The nanobody covered a patch of an HNH endonuclease where short strands meet loops, mixing exposed aromatic rings with acidic and basic side chains. All structures and binding effects were evaluated in silico, not measured.

Target sequence: MAQRKGGFDWIRSNYGVPAKRGMRVIFDGRPGRIVSVDGQYLMLHLDGDPWDWRTRVHPTWRMEYLP

Starting nanobody: QVQLQESGGGLVQAGGSLTLSCAVSGLTFSIEFIGWFRQAPGKEREFVAAIRWSDGKTYYTDSVKGRFTISRDNAKNTVFLQMNSLKPEDTAVYYCAALRKYSPYTSIRPEDWDYWGQGTQVTVSS

Predicted structure:
Amino acid sequence: MAQRKGGFDWIRSNYGVPAKRGMRVIFDGRPGRIVSVDGQYLMLHLDGDPWDWRTRVHPTWRMEYLP
Amino acid sequence: QVQLQESGGGLVQAGGSLTLSCAVSGLTFSIEFIGWFRQAPGKEREFVAAIRWSDGKTYYTDSVKGRFTISRDNAKNTVFLQMNSLKPEDTAVYYCAALRKYSPYTSIRPEDWDYWGQGTQVTVSS
């Protein structure tokens, strides 16, 4: 049974991470928040970046999900 | 395996305009973004603007929004930075840079960009 790639439900089930829209994270030591999904990737806004820039990251690569 | 060459720098009065060009050659299918960075004397290189190669979506640092426009000539692998309402604080060496596809992440930090031009000086007199 395959879920459609993309979307937060697929990301959570496929990678076992608690990712959701608006969630605070630390990526590679840089704090930010999850904005959206792009296929298998999360799109973040990291603190200090231009407000419309998105950093595309793999959900399991150097990611810390904050409570 | 991508080459970038800037042109169009010079001296301009405050309030004036200048257009920078970046000629892009080599394996252009491997590029995700072309961007402009700048470095003022004694300062770190900083992000100015970027354009996504595939669809032309643009991004700007806050200090240049409304004054600078990045664009691409689809027929000639050339990227432009139109700079209007120039201020003395825009004085810097401007670098064209490229970020390749399939990088582990996308970033505006200069150290994460793969290819760089030689730089072109922009001097804005008051």
């Amino acid at each position: 049974m395959a879920q459609r790639k993309g979307g937060f439900d697929w990301i959570r089930s496929n990678y076992g991470v608690p990712a959701k829209r608006g969630m605070r994270v630390i990526f590679d030591g840089r704090p930010g928040r999850i904005v959206s999904v792009d296929g298998q990737y999360l799109m973040l806004h990291l603190d200090g970046d231009p407000w419309d820039w998105r950093t595309r990251v793999h959900p399991t690569w150097r990611m810390e999900y904050l409570p | 395996q991508v080459q970038l060459q800037e042109s169009g720098g010079g001296l301009v009065q405050a309030g004036g305009s200048l257009t920078l060009s970046c000629a892009v050659s080599g394996l252009t299918f491997s590029i995700e973004f072309i961007g402009w960075f700048r470095q003022a004397p004694g300062k770190e290189r900083e992000f100015v603007a970027a354009i996504r190669w595939s669809d032309g979506k643009t991004y700007y640092t806050d200090s240049v929004k409304g004054r600078f426009t990045i664009s691409r000539d689809n027929a000639k692998n050339t990227v432009f930075l139109q700079m209007n309402s120039l201020k003395p604080e825009d004085t810097a060496v401007y670098y064209c840079a490229a970020l390749r596809k399939y990088s582990p992440y996308t970033s505006i930090r200069p150290e994460d960009w793969d290819y760089w031009g030689q730089g072109t000086q922009v001097t804005v007199s008051s």

Numbering was sequential along each chain, without an antibody scheme. At the start, the binder's CDR3 lay across the target's Phe27, Arg30, Asp49, Pro50 and Trp53 to Val57. CDR1 reached the target's Trp53 and Arg56, CDR2 its Asp52 and Trp53, and the framework its Pro50. Each step mutated the running best binder and was compared with it.

## Step 1

Computed for p.Ile108Leu+p.Glu111Lys, both in CDR3: much tighter binding. Ile108 had rested against the target's Asp49, Pro50 and Trp53, and Leu108 kept the latter two. Glu111 had lacked a steady contact, whereas Lys111 grazed the target's Asp28. Better hydrophobic fit or a more suitable charge might explain the gain. This variant became the running best.

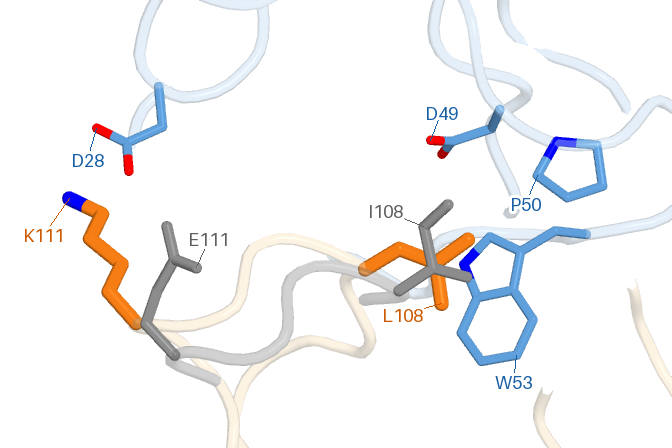
p.Ile108Leu+p.Glu111Lys near the target's Asp28, Asp49, Pro50 and Trp53, with old side chains gray, new ones orange and target residues blue. Throughout, dashed lines are the polar contacts of just the one model drawn; the text counts only contacts that most of the models share.

## Step 2

For p.Thr106Val+p.Leu108Phe in CDR3, the predicted advantage went heavily to the running best. The variant could not be placed reliably. Thr106 had hydrogen-bonded to the target's backbone at Arg54 and Arg56, using a hydroxyl that valine lacks. Phenylalanine may also have been too bulky for Leu108's place.

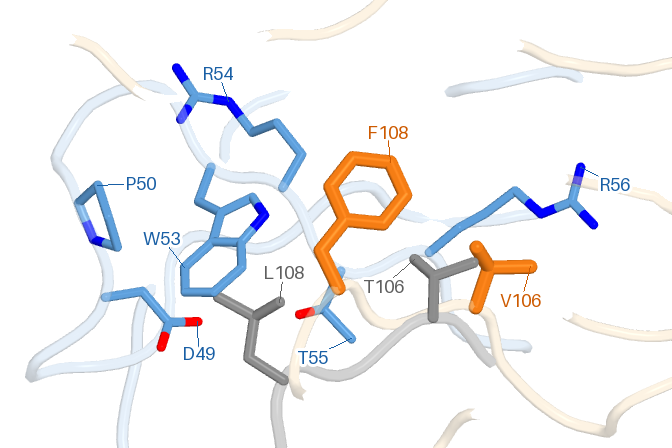
p.Thr106Val+p.Leu108Phe beside the target's Pro50, Trp53, Arg54 and Arg56.

## Step 3

The p.Phe33Gly+p.Ser107Arg+p.Arg109Leu variant was predicted to be a far weaker binder. Its pose was uncertain. The mutations removed CDR1's ring against the target's Trp53 and, in CDR3, Ser107's hydrogen bond to the target's Arg30 and Arg109's salt bridge to its Asp28. Arginine at 107 may also have repelled Arg30.

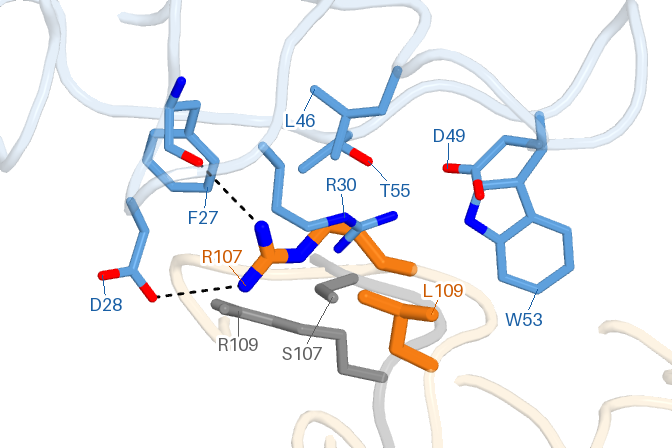
p.Ser107Arg+p.Arg109Leu with the target's Asp28, Arg30 and Trp53.

## Step 4

As I read the prediction, p.Thr106Ser+p.Leu108Ile was a large loss for binding. Ser106 kept threonine's hydrogen bonds, Ile108 traded the target's Pro50 for Asp49, and the binder's Ala50 reached the target's Trp53. These shifts hardly explained so large a drop, though threonine's methyl or leucine's shape may have mattered.

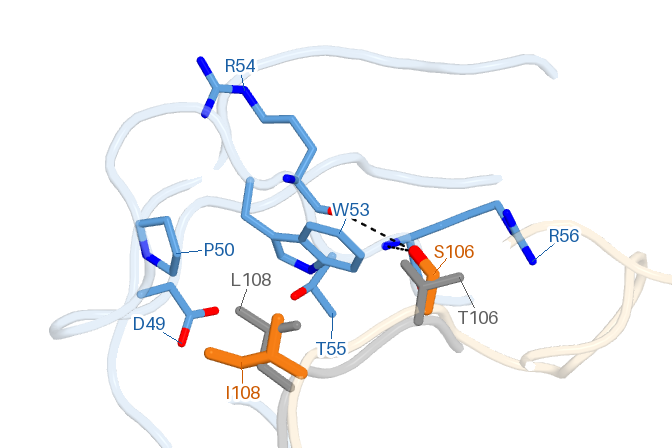
p.Thr106Ser+p.Leu108Ile against the target's Asp49, Pro50 and Trp53 to Arg56.

## Step 5

The computed outcome of p.Glu32Thr+p.Thr106Gly was a severe loss of binding. No dependable pose emerged. In CDR1, threonine could not replace Glu32's salt bridge to the target's Arg56. In CDR3, glycine removed the hydroxyl bonded to the same stretch and probably loosened the loop.

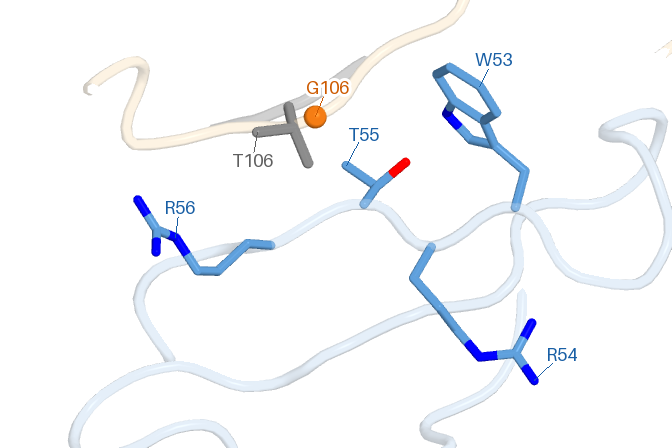
p.Thr106Gly alongside the target's Trp53 to Arg56.

## Step 6

Modeling suggested that, upon p.Thr106Tyr+p.Leu108Lys, the binder lost much of its affinity. Its placement was unresolved. A large ring replaced the small threonine against the target's backbone, and lysine brought charge to the nonpolar faces of the target's Pro50 and Trp53, a plausible mismatch.

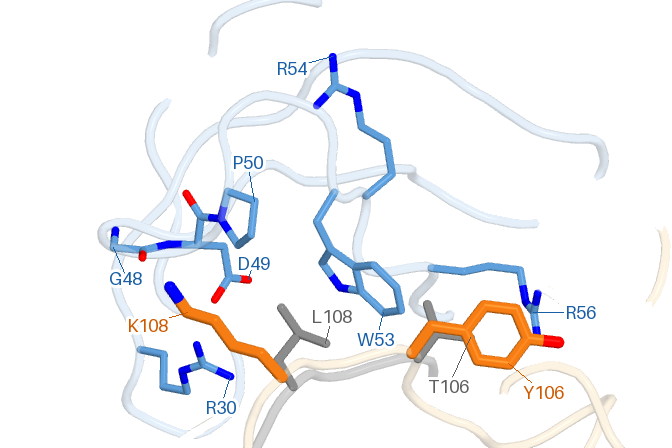
p.Thr106Tyr+p.Leu108Lys laid onto the earlier design's pose, near the target's Pro50, Trp53 and Arg56.

## Step 7

Computed for p.Lys57Asn+p.Tyr59Trp+p.Ser103Glu: weaker binding. In CDR2, Asn57 gave up lysine's salt bridge to the target's Asp52. Trp59 kept tyrosine's contacts with the target's Asp52 and Trp53 and added a hydrogen bond to the Asp52 backbone. CDR3's Glu103, like serine, only brushed the target's Arg56. The lost charge pair may have outweighed the new bond.

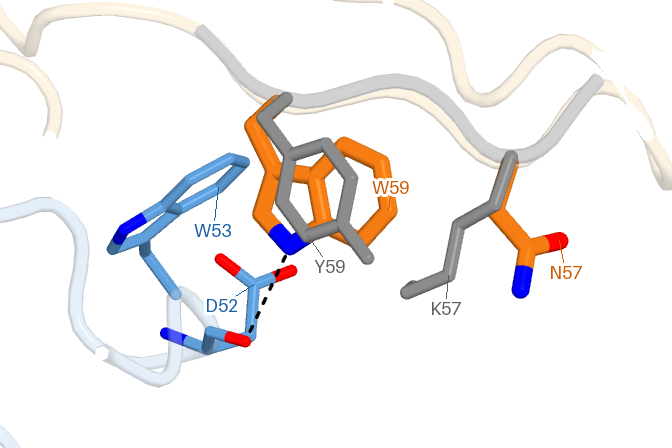
p.Lys57Asn+p.Tyr59Trp beside the target's Asp52 and Trp53.

## Step 8

Between p.Ser107Thr+p.Leu108Pro and the running best, the prediction strongly favored the running best. The variant found no convincing pose. Threonine retained the hydroxyl that Ser107 had offered the target's Arg30, but proline shortened the hydrophobic side chain at 108 and may have distorted CDR3.

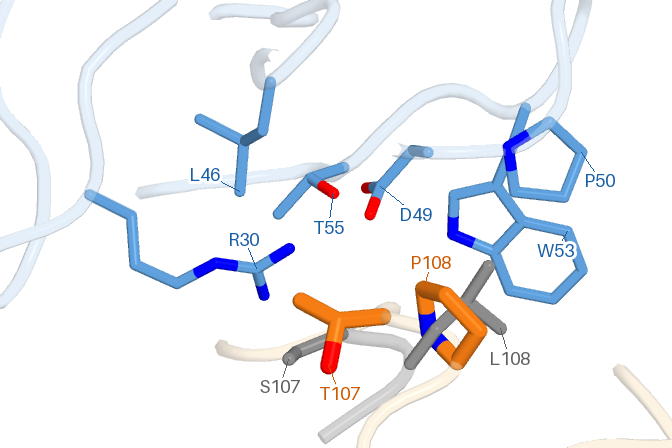
p.Ser107Thr+p.Leu108Pro near the target's Arg30, Pro50 and Trp53.

## Step 9

The p.Pro104Gly+p.Leu108Tyr variant was expected to bind much more weakly. Its position remained uncertain. CDR3's Pro104 had only skimmed the target's Arg56 to His58, so glycine perhaps cost rigidity more than contact. Tyrosine may have crowded the target's Pro50 and Trp53.

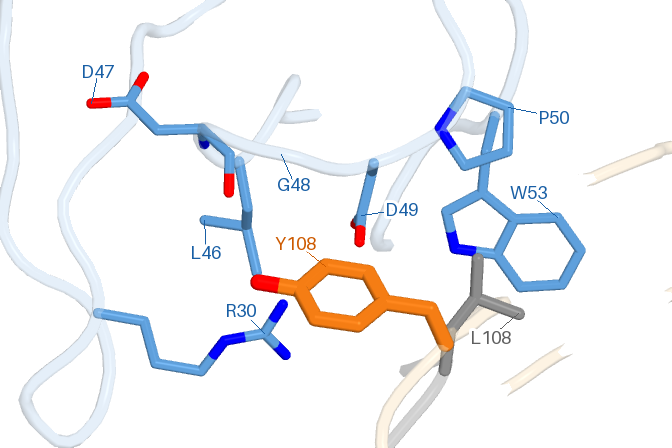
p.Leu108Tyr laid onto the earlier design's pose, by the target's Asp49, Pro50 and Trp53.

## Step 10

By my reading of the model, p.Thr106Tyr+p.Arg109Glu was a loss for binding. Tyr106 leaned on the target's Trp53 and Arg56 and kept the main-chain bond with Arg56, but lost threonine's other hydrogen bonds. The binder's Glu32 also lost its salt bridge. Glu109 paired with the target's Arg30, where arginine had brought like charge, and the binder's Lys111 took over the target's Asp28. Those charge pairs apparently did not cover the losses.

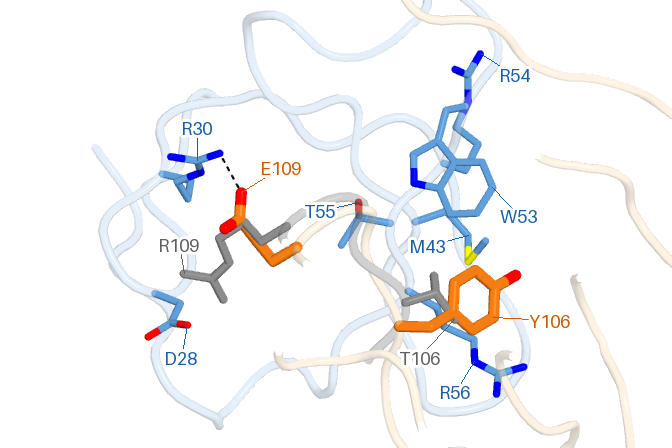
p.Thr106Tyr+p.Arg109Glu with the target's Asp28, Arg30, Trp53 and Arg56.

## Step 11

The predicted outcome of p.Phe33Met+p.Tyr59His was a large loss of binding. No trustworthy pose remained. Both original rings, in CDR1 and CDR2, had touched the target's Trp53. Flexible methionine and the smaller, more polar histidine may have supported it less well.

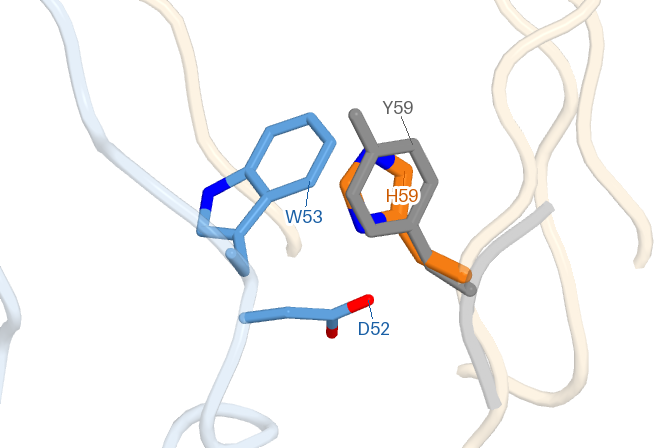
p.Tyr59His next to the target's Asp52 and Trp53.

## Step 12

Modeling suggested that p.Tyr105Trp+p.Lys111Phe, both in CDR3, sharply reduced affinity. The variant could not be positioned with confidence. Tyr105 had nestled among the target's Phe27, Val57 and Trp61, where tryptophan may not have fitted. Phe111 removed the positive charge near the target's Asp28.

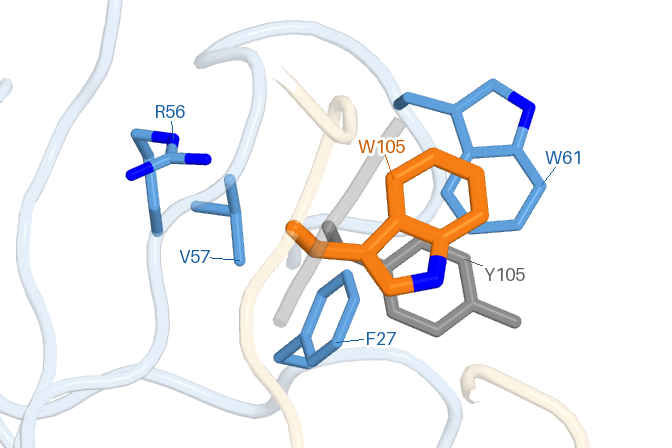
p.Tyr105Trp among the target's Phe27, Val57 and Trp61.

## Step 13

Computed for p.Tyr102His+p.Leu108Val in CDR3: weaker binding. Neither residue at 102 touched the target steadily, and Val108 still met the target's Pro50 and Trp53. However, the binder's Tyr105 lost the target's Val57, and its Arg109 lost the salt bridge to Asp28. The shorter valine may have shifted the loop.

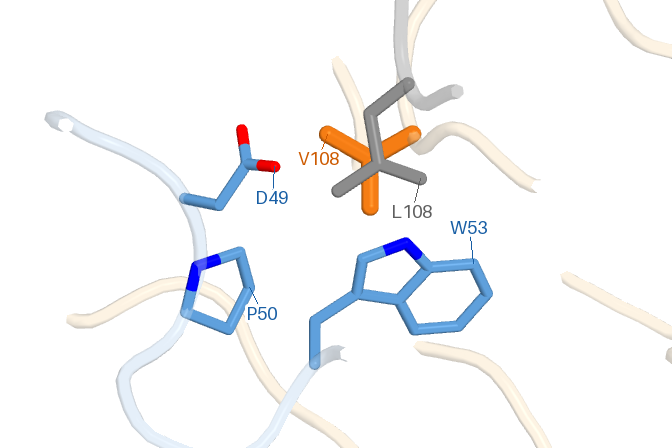
p.Leu108Val against the target's Asp49, Pro50 and Trp53.

## Step 14

For p.Phe33Tyr+p.Pro104Val+p.Tyr105Asn, the predicted advantage went to the variant. Tyr33 kept an aromatic ring on the target's Trp53, and Val104 reached its Tyr41. Asn105 retained the target's Phe27, gave up Val57 and Trp61, and formed a main-chain hydrogen bond with Arg56.

The binder's Thr106 moved a backbone bond from the target's Thr55 to Trp53. Its Lys111 formed a salt bridge with the target's Asp28, although close to the like-charged Arg62. CDR3 may have settled better along the strand, but no mutation could be credited alone. The variant became the running best.

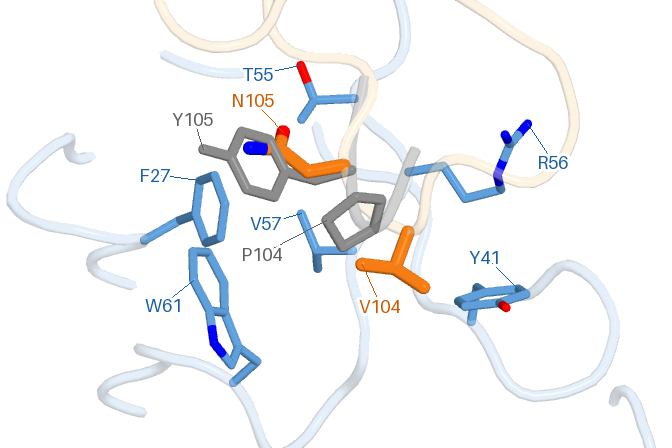
p.Pro104Val+p.Tyr105Asn with the target's Phe27, Tyr41, Arg56 and Trp61.

## Step 15

The p.Tyr33Phe+p.Val104Pro+p.Leu108Pro variant was modeled as a far weaker binder. It had no reliable pose. Positions 33 and 104 reverted to residues that had supported a pose before, so suspicion fell on Pro108, which displaced leucine from the target's Asp49, Pro50 and Trp53.

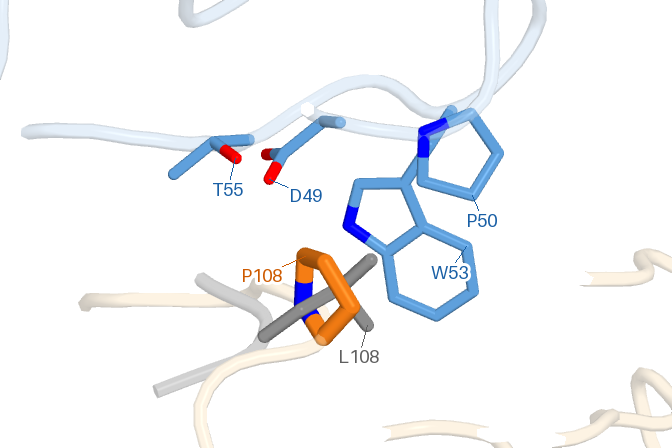
p.Leu108Pro by the target's Asp49, Pro50 and Trp53.

## Step 16

I read p.Gly56Asp+p.Arg109His as a predicted gain for binding. CDR2's position 56 had no steady contact before or after. His109 stayed against the target's Arg30, shedding arginine's like charge along with its salt bridge to the target's Asp28. The binder's Asp112 now paired with Arg30. Reduced repulsion was a plausible cause, and the variant became the running best.

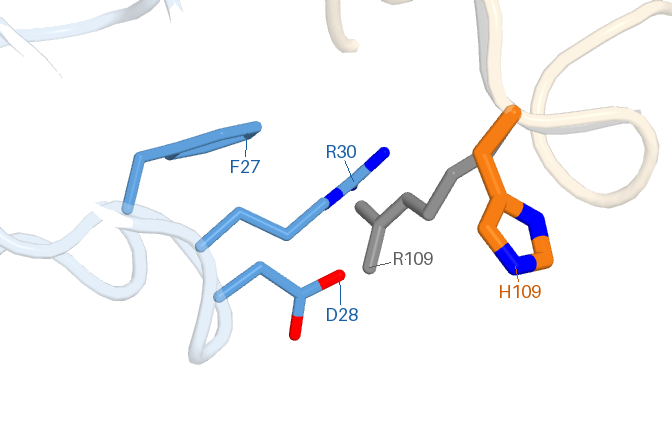
p.Arg109His near the target's Phe27, Asp28 and Arg30.

## Step 17

The computed outcome of p.Tyr59Val+p.Ser107Arg+p.Leu108Ala was a steep loss of binding. The pose was indeterminate. Valine and alanine removed much of the hydrophobic surface that had met the target's Trp53, while Arg107 put positive charge where serine had bonded to the target's Arg30.

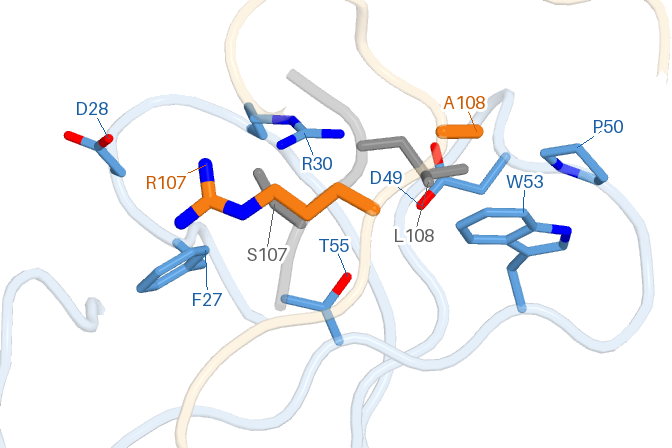
p.Ser107Arg+p.Leu108Ala with the target's Arg30, Pro50 and Trp53.

## Step 18

Modeling suggested that, upon p.Thr106Ala+p.Ser107Phe, affinity fell greatly. No credible placement was found. CDR3 lost the hydroxyls that had engaged the target's backbone and Arg30, and phenylalanine may have been too large for serine's space.

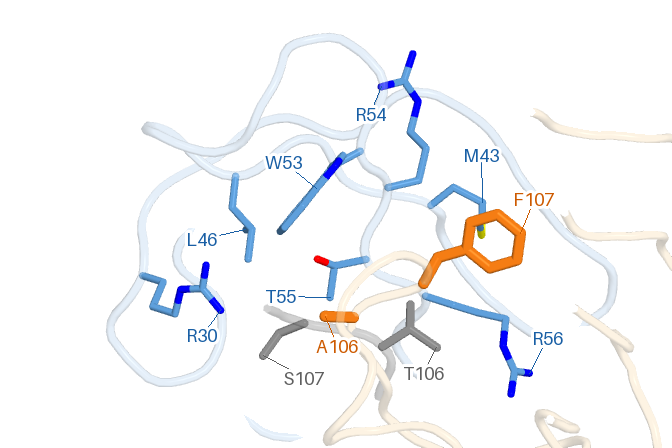
p.Thr106Ala+p.Ser107Phe beside the target's Arg30, Arg54 and Arg56.

## Step 19

Computed for p.Glu32Trp+p.Tyr59Ala+p.Thr106Asp: much weaker binding. The pose was again uncertain. Trp32 could not form a salt bridge with the target's Arg56, and Ala59 had no ring for its Trp53. Charged Asp106 could not donate a side-chain hydrogen bond as threonine could.

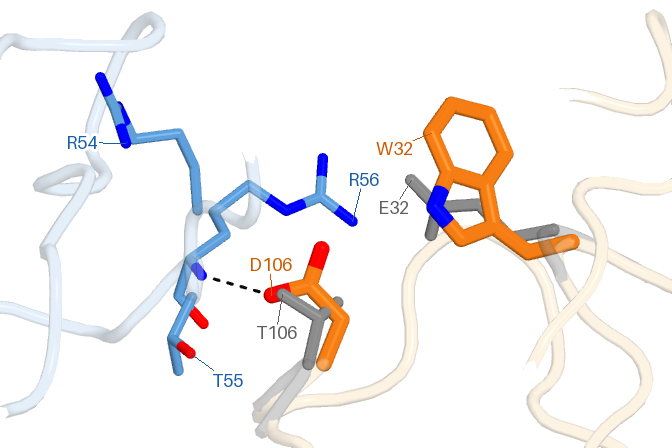
p.Glu32Trp+p.Thr106Asp along the target's Arg54 to Arg56.

## The resulting design

The overall best came from step 16 and carried p.Phe33Tyr+p.Gly56Asp+p.Pro104Val+p.Tyr105Asn+p.Ile108Leu+p.Arg109His+p.Glu111Lys. It was predicted to bind far better than the starting nanobody, with a confidently modeled interface.

Final sequence: QVQLQESGGGLVQAGGSLTLSCAVSGLTFSIEYIGWFRQAPGKEREFVAAIRWSDDKTYYTDSVKGRFTISRDNAKNTVFLQMNSLKPEDTAVYYCAALRKYSVNTSLHPKDWDYWGQGTQVTVSS

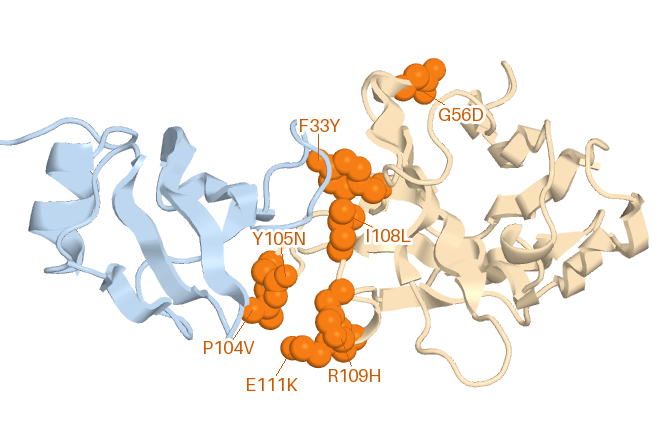
The final complex, with the target pale blue, the binder pale orange and side chains differing from the start as orange spheres.

The predictions favored a CDR3 bonded along the target's Trp53 to Arg56, with small hydroxyl-bearing Thr106 against that backbone and Ser107 facing the target's Arg30. Around the target's Trp53, they favored the binder's medium-sized, hydrophobic Leu108 and aromatic rings at 33 and 59. The binder's Val104 and Asn105, finally touching the target's Trp61 and Phe27 respectively, showed that proline and tyrosine were replaceable there.

The favored charges were complementary: the binder's Glu32, Lys57, Lys111 and Asp112 paired with the target's Arg56, Asp52, Asp28 and Arg30, respectively, with largely neutral His109 beside Arg30.

Every variant that replaced the binder's Thr106, Ser107 or Leu108 fared worse, although mutations always came in groups and individual blame remained an inference. The predictions argued against bulk, charge or proline in that stretch, against arginine facing the target's Arg30, and against stripping away the rings around its Trp53.